A single tryptophan, the only one in the chain, lies beside a phenylalanine in the largely helical site studied here. The target was a bacterial transcriptional regulator of the MarR family, and the binder was a 90-residue minibinder. All structures and effects on binding described here were predicted by computation, and none was measured in an experiment.

Target sequence: MAQVVRANYNRMQVHLGKLGLYPGQPPILFMLWEQDGRTQTELCERLELKPATITVMLRRMEKAGLIKRKTDENDLRVSRVYLTEQGRQIRSKVEEAVRALDDECFDGFIEEEKVLLRRFLIHIRNNLIKS

Starting binder: PPKTEEEKEIEREFNLWAGYFGMLAAELAEKAKKEGDADLLKLALVSFIHLLEARLEFRLSKSPSEYKSVLFSIKRFLSLLERIRRRRRR

The two are predicted to dock like this:
């Protein structure tokens, strides 16, 4: 299972790399597509990144035209992060990349095998998380 | 039959959450291995099992209610995983 997790991650990075996205950027985009205008602190805390790390990542994303940062109107010490039009538009390409990974993952399975695999995975998960 | 516009929108949202979930599970697994934390590793692997379940369920679904059910399931589990992750950081 751990090897499958690593392979899935590596394949996802290949797909996202074709879009010009660097490691670390997609989680920030996911959070902003969920809710635009998140504070830099919220992103840092939720992604469990060091403040210096997220600062570098946000500067790179801003330079690439994916986001803009703005000082909060009510607290000048707060920085909010907003998607640009380019940052909104790349969402559909990322969605396609995830679908392509899913297609790669289950390539060669027939419908009956997918049904059984789902059932086996549910049984495994339920056995592992029983209290 | 072709998916409706509603079904396509649900699929797009599912793909976003599935992508984020997969990256989070992989990050936790790597952290667990580096730290020798067997319980965290188990959590990361069980989370990835749930992701695979959801991806298979979505592919097997035939209706908007089934698609929505799968989407809500993955979002709920992701929220739980994030709460557990935050507790272990302290």
């Amino acid at each position: 299972m751990a090897q499958v997790v690593r392979a899935n991650y590596n394949r996802m990075q290949v797909h996202l790399g074709k879009l010009g996205l660097y490691p670390g950027q997609p989680p920030i985009l996911f959070m902003l597509w969920e809710q635009d205008g998140r504070t830099q602190t919220e992103l840092c805390e939720r992604l469990e990144l060091k403040p210096a790390t997220i600062t570098v990542m946000l500067r790179r994303m801003e330079k690439a035209g994916l986001i803009k940062r703005k000082t909060d109107e009510n607290d000048l010490r707060v920085s909010r992060v907003y998607l640009t039009e380019q940052g909104r538009q790349i969402r559909s390409k990322v969605e396609e990349a995830v679908r392509a990974l899913d297609d790669e993952c289950f390539d060669g399975f027939i419908e009956e095998e997918k049904v059984l695999l789902r059932r086996f995975l549910i049984h495994i998960r339920n056995n592992l998380i029983k209290s | 039959p072709p998916k409706t516009e509603e079904e396509k929108e649900i699929e797009r949202e599912f793909n976003l959450w599935a992508g984020y979930f997969g990256m989070l599970a992989a990050e936790l697994a790597e952290k667990a291995k580096k730290e020798g934390d067997a319980d965290l590793l188990k959590l990361a692997l069980v989370s990835f099992i749930h992701l695979l379940e959801a991806r298979l369920e979505f592919r097997l679904s035939k209706s908007p209610s089934e698609y929505k059910s799968v989407l809500f399931s993955i979002k709920r589990f992701l929220s739980l995983l994030e709460r557990i992750r935050r507790r272990r950081r302290r």

The binder's first helix lay across the target's Phe30 and Trp33, its second ran along Phe106, Leu121 and Arg125, and its third reached Arg46 and Glu48. Each round made one change to the working design, initially the starting binder, and was compared against it.

The first round changed Leu45 to Ala in the binder's second helix, where the leucine rested against the target's Met1 and Ala2. The change was predicted to be neutral and was not kept. Alanine only grazed Met1, so the lost packing apparently mattered little.

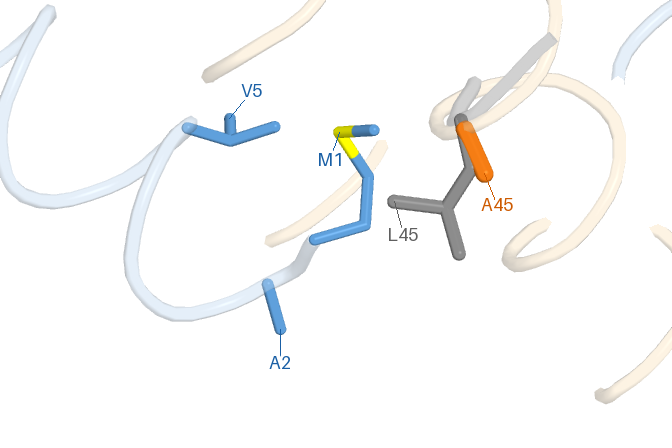
Leu45 to Ala near the target's Met1, Ala2 and Val5, with the old side chain gray, the new one orange and target residues blue. In every panel, a dashed line is a polar contact in that particular model; the discussion ignores those that don't recur across predictions.

The same position was then enlarged, Leu45 to Phe, over the target's Met1 and Ala2. Predicted affinity held steady, and leucine stayed. The ring kept those contacts and reached Val5, but this position seemed indifferent to size.

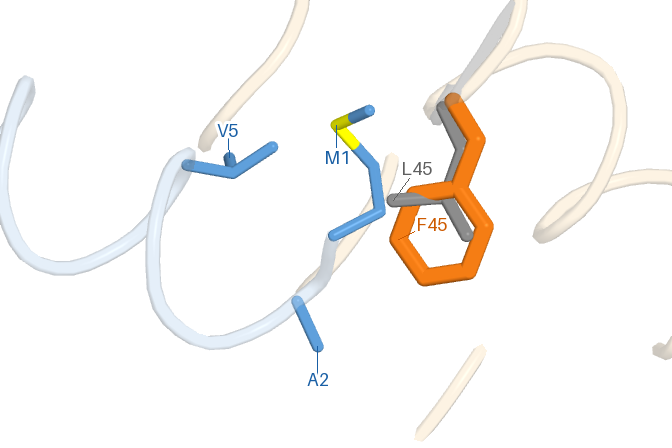
Leu45 to Phe beside the target's Met1, Ala2 and Val5.

Farther along that helix came Leu56 to Gln. The leucine sat among the target's Phe106, Lys114, Leu117 and Arg118. Predicted affinity fell sharply, and the change was dropped. The variant could not be placed reliably on the target. A polar amide probably suited neither the hydrophobic residues nor the aliphatic stems of the lysine and arginine.

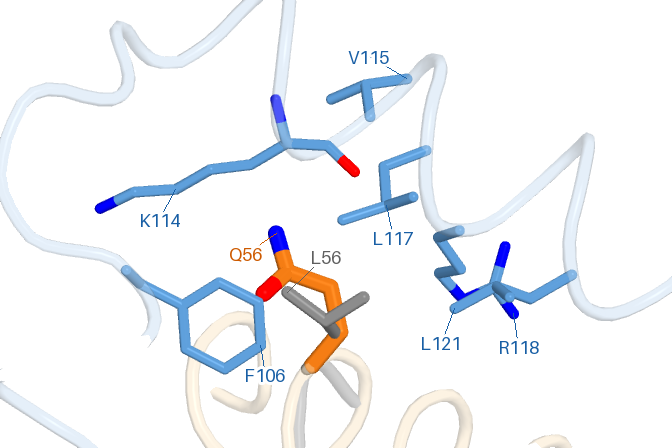
Leu56 to Gln among the target's Phe106, Lys114, Leu117 and Arg118.

In the binder's first helix, Tyr20 to Lys replaced a ring that lay on the target's Pro27 and Phe30. The predicted effect was neutral, so tyrosine remained. Lysine kept Phe30, lost Pro27 and formed a salt bridge with the target's Glu34, which may have offset the lost packing.

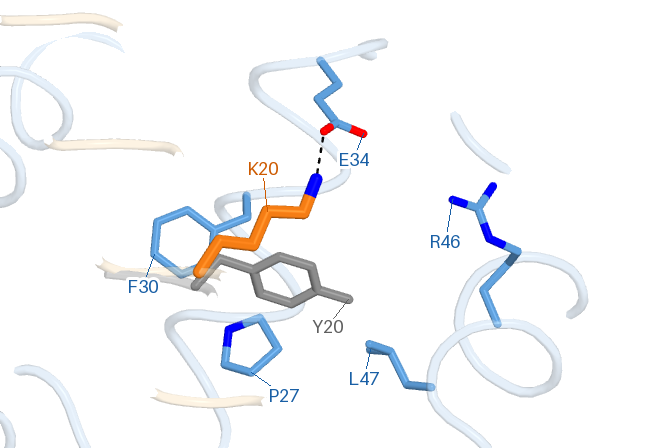
Tyr20 to Lys with the target's Pro27, Phe30 and Glu34.

Leu16 to Trp altered a binder residue nestled against the target's Phe30, Trp33, Arg91 and Glu95. This was predicted to be deleterious and was set aside. No dependable bound arrangement emerged, perhaps because the indole was too bulky for the space.

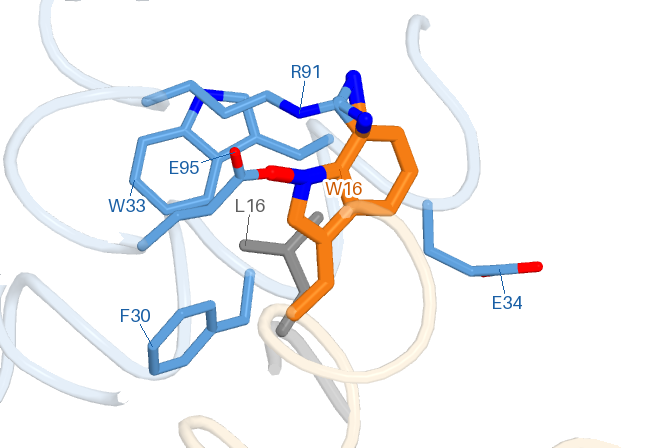
Leu16 to Trp among the target's Phe30, Trp33, Arg91 and Glu95.

Next came Lys42 to Gln in the second helix. The lysine leaned on the target's Leu128 and hydrogen-bonded to its backbone. Predicted affinity was essentially unchanged, and lysine was retained. Glutamine hardly reached Leu128, suggesting that this peripheral hydrogen bond was dispensable.

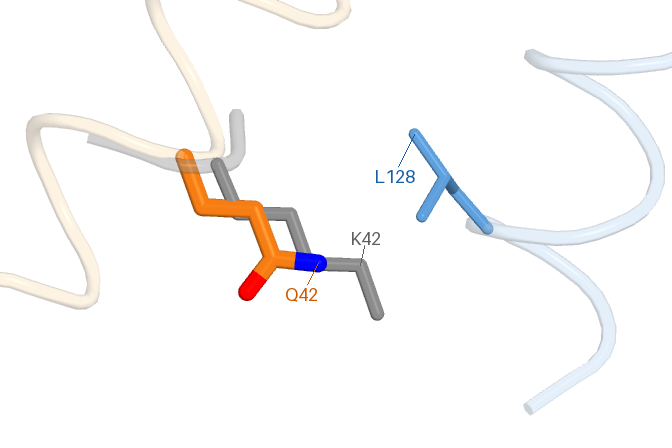
Lys42 to Gln next to the target's Leu128.

Arg12 to Lys shortened a first-helix side chain that lay against the target's Glu95. Predicted affinity rose, and the variant became the working design. Lysine made only glancing contact with Glu95, while the binder's Asn15 gained the target's Arg99. That contact had also appeared in neutral rounds, so the contacts did not explain the gain.

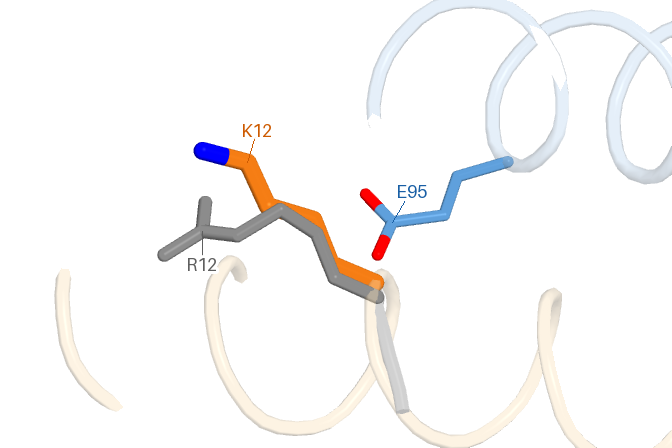
Arg12 to Lys next to the target's Glu95.

The following round tried Arg55 to Leu in the second helix. The arginine hydrogen-bonded to the target's Asn8, formed a salt bridge with Asp102 and rested on Asp102 and Phe106. The change was predicted to be deleterious and was not adopted. Leucine preserved the packing but could make neither polar interaction, the likely source of the loss.

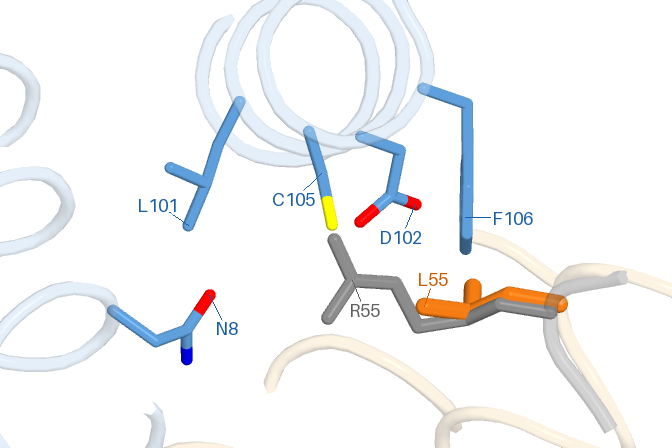
Arg55 to Leu with the target's Asn8, Asp102 and Phe106.

One helical turn away, Leu52 to Val trimmed a binder side chain that touched the target's Leu121. Predicted affinity fell, so leucine stayed. Valine still met Leu121 and added Phe106, although the binder's Glu53 no longer lay against the target's Arg125. The short, beta-branched side chain may have fitted less well, and valine also favors helices less than leucine does.

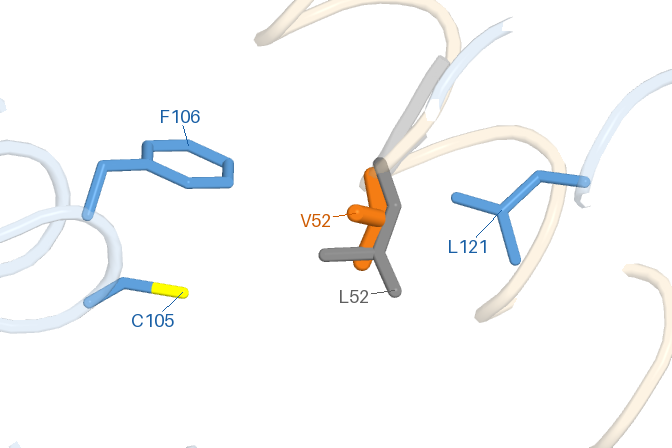
Leu52 to Val near the target's Phe106 and Leu121.

Leu16 to Gln returned to the binder's contact with the target's Phe30, Trp33, Arg91 and Glu95. It was predicted to be deleterious and was discarded. Glutamine stayed against Trp33 and hydrogen-bonded to Arg91 and the backbone of Phe30. Those bonds apparently could not replace leucine's close nonpolar fit.

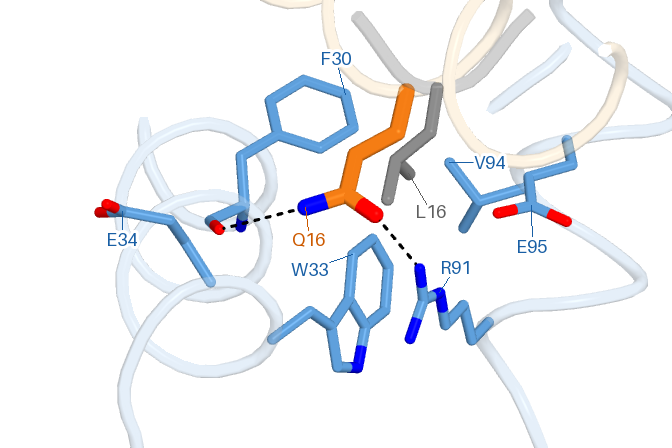
Leu16 to Gln among the target's Phe30, Trp33, Arg91 and Glu95.

Leu16 to Pro replaced the same leucine, with the same target neighbors. Predicted affinity dropped steeply, and the working design stood. The variant had no trustworthy binding mode. Proline lacks the backbone NH needed for helical hydrogen bonding, so it probably distorted the helix as well as removing the packing.

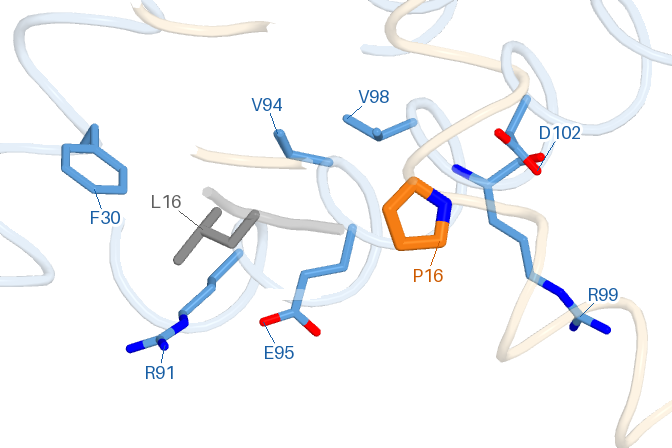
Leu16 to Pro, with the variant laid onto the earlier design's pose, near the target's Phe30, Arg91 and Glu95.

Glu27 to His changed a first-helix residue that only brushed the target's Pro27. The change was predicted to be beneficial and joined Lys12 in the working design. Histidine lay lightly against the target's Leu47 and Glu48, and the binder's third helix lost some contacts. Removing a negative charge near Glu48 may have helped, though such faint contacts left the reason uncertain.

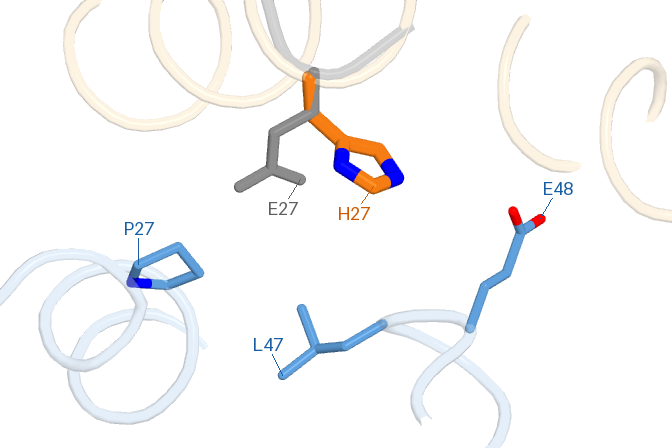
Glu27 to His near the target's Pro27, Leu47 and Glu48.

Asn15 to Lys put a positive charge where the binder's asparagine rested on the target's Val98 and Arg99. The predicted effect was strongly deleterious, and asparagine was kept. Lysine retained both contacts and added a salt bridge with the target's Asp102, so the contacts did not account for the fall. It may have been repelled by Arg99 or competed with the binder's Arg55 and Arg59 for Asp102.

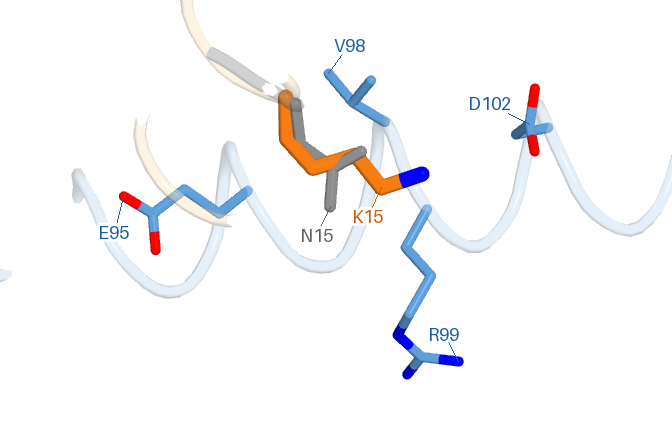
Asn15 to Lys with the target's Val98, Arg99 and Asp102.

Arg55 to Thr revisited the binder arginine that engaged the target's Asn8, Asp102 and Phe106. Predicted affinity fell, and the change was not carried forward. Threonine touched Asp102 and Phe106 without the hydrogen bond or salt bridge, suggesting that a small polar group could not supply arginine's reach and charge.

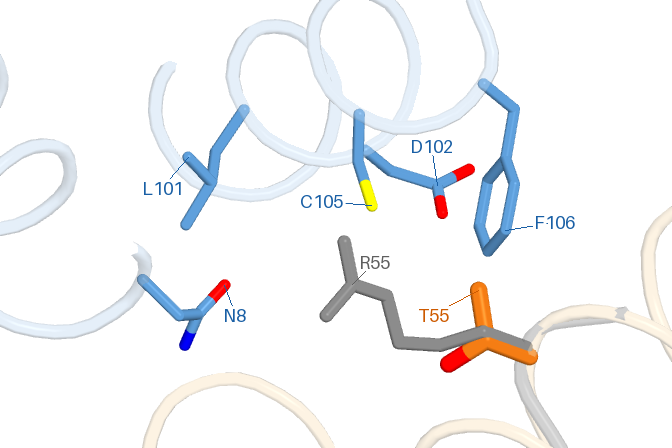
Arg55 to Thr with the target's Asn8, Asp102 and Phe106.

Back in the first helix, Ala26 to Glu lengthened a side chain that touched the target's Tyr9. This was predicted to be neutral, and alanine remained. Glutamate kept Tyr9 and reached Val5 but formed no salt bridge, so the position seemed to offer room without reward.

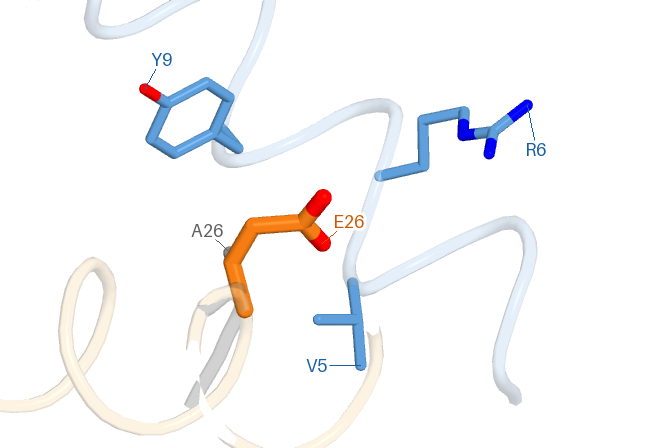
Ala26 to Glu near the target's Val5, Arg6 and Tyr9.

Arg55 to Glu reversed the charge of the binder residue facing the target's Asn8, Asp102 and Phe106. The reversal was predicted to be deleterious and was rejected. Glutamate kept the packing but placed a negative charge beside Asp102. As with leucine and threonine, the hydrogen bond and salt bridge were gone, pointing to their loss as the shared cause.

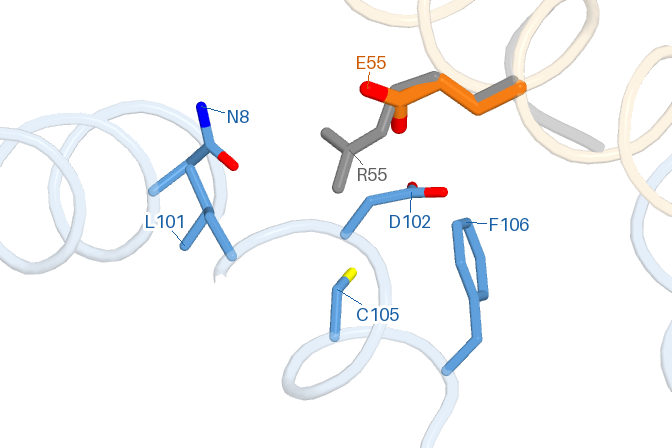
Arg55 to Glu with the target's Asn8, Asp102 and Phe106.

Gly19 to Met added a side chain in the first helix, where glycine scarcely touched the target's Met12 and Val98. Predicted affinity rose greatly, and the change entered the working design. Methionine settled against the target's Met12, Pro26, Val94 and Val98. Its flexible, nonpolar chain probably filled a vacant hydrophobic pocket, and replacing glycine may also have steadied the helix.

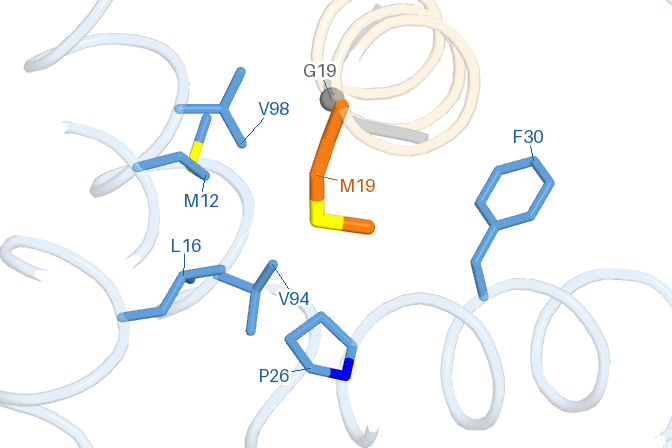
Gly19 to Met among the target's Met12, Pro26, Val94 and Val98.

Next door, Tyr20 to Trp enlarged the binder ring lying on the target's Pro27 and Phe30. Predicted affinity stayed level, and tyrosine was retained. Tryptophan kept both contacts and added the target's Leu47. Together with the lysine result, this suggested a tolerant position.

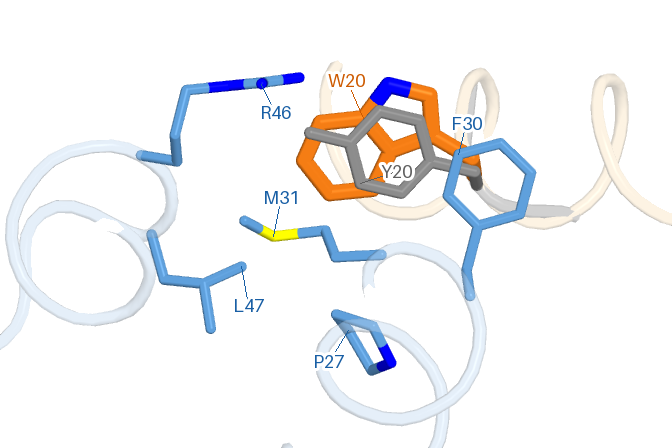
Tyr20 to Trp with the target's Pro27, Phe30 and Leu47.

Leu16 to Phe replaced the binder leucine that now touched the target's Val94 as well as Phe30, Trp33, Arg91 and Glu95. The change was predicted to be strongly deleterious and was not kept. The ring met Phe30, Trp33, Glu34 and Arg91 but lost Val94 and Glu95, and the binder's Lys12 and Asn15 also lost Glu95. With tryptophan, glutamine and proline all disfavored too, the pocket seemed to need leucine's shape as well as its hydrophobicity.

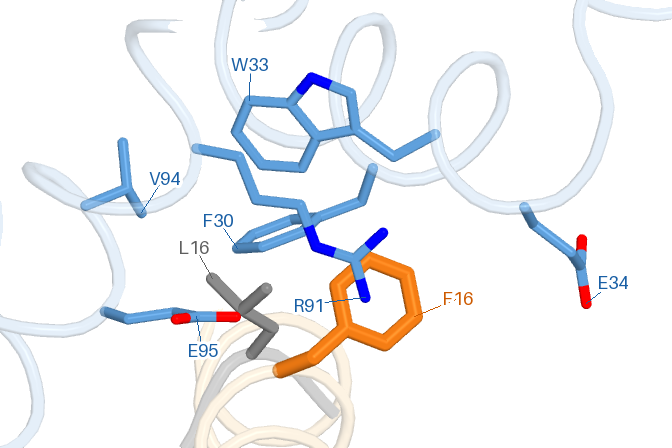
Leu16 to Phe among the target's Phe30, Trp33, Glu34, Arg91, Val94 and Glu95.

The best design overall carried Arg12 to Lys, Glu27 to His and Gly19 to Met. Its predicted affinity was far above that of the starting binder, and its interface was modelled with confidence. In that model the binder's His27 hydrogen-bonded to the target's Glu48.

Final binder: PPKTEEEKEIEKEFNLWAMYFGMLAAHLAEKAKKEGDADLLKLALVSFIHLLEARLEFRLSKSPSEYKSVLFSIKRFLSLLERIRRRRRR

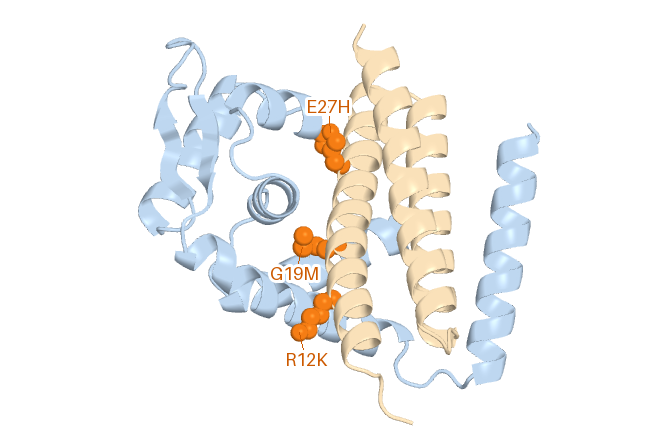
The whole final complex, with the target pale blue, the binder pale orange and the side chains that differ from the start shown as orange spheres.

For this target, the predictions favored well-fitted nonpolar side chains on both main binder helices. In the first, these were leucine at 16, against the target's Phe30 and Trp33, and methionine at 19, between Met12, Pro26, Val94 and Val98. In the second, they were leucines at 52 and 56, facing the target's Leu121 and Phe106 respectively. Binder position 55 favored arginine, which reached both Asn8 and Asp102 on the target. Lysine at 12 and histidine at 27 were preferred for less certain reasons, while binder positions 20, 26, 42 and 45 tolerated the changes tried without gain.

The predictions argued against aromatic rings, glutamine or proline at binder position 16, glycine at 19, valine at 52, glutamine at 56, lysine at 15 and giving up Arg55. Added hydrogen bonds and salt bridges did not ensure a predicted gain, and the largest came from placing a nonpolar side chain where there had been none.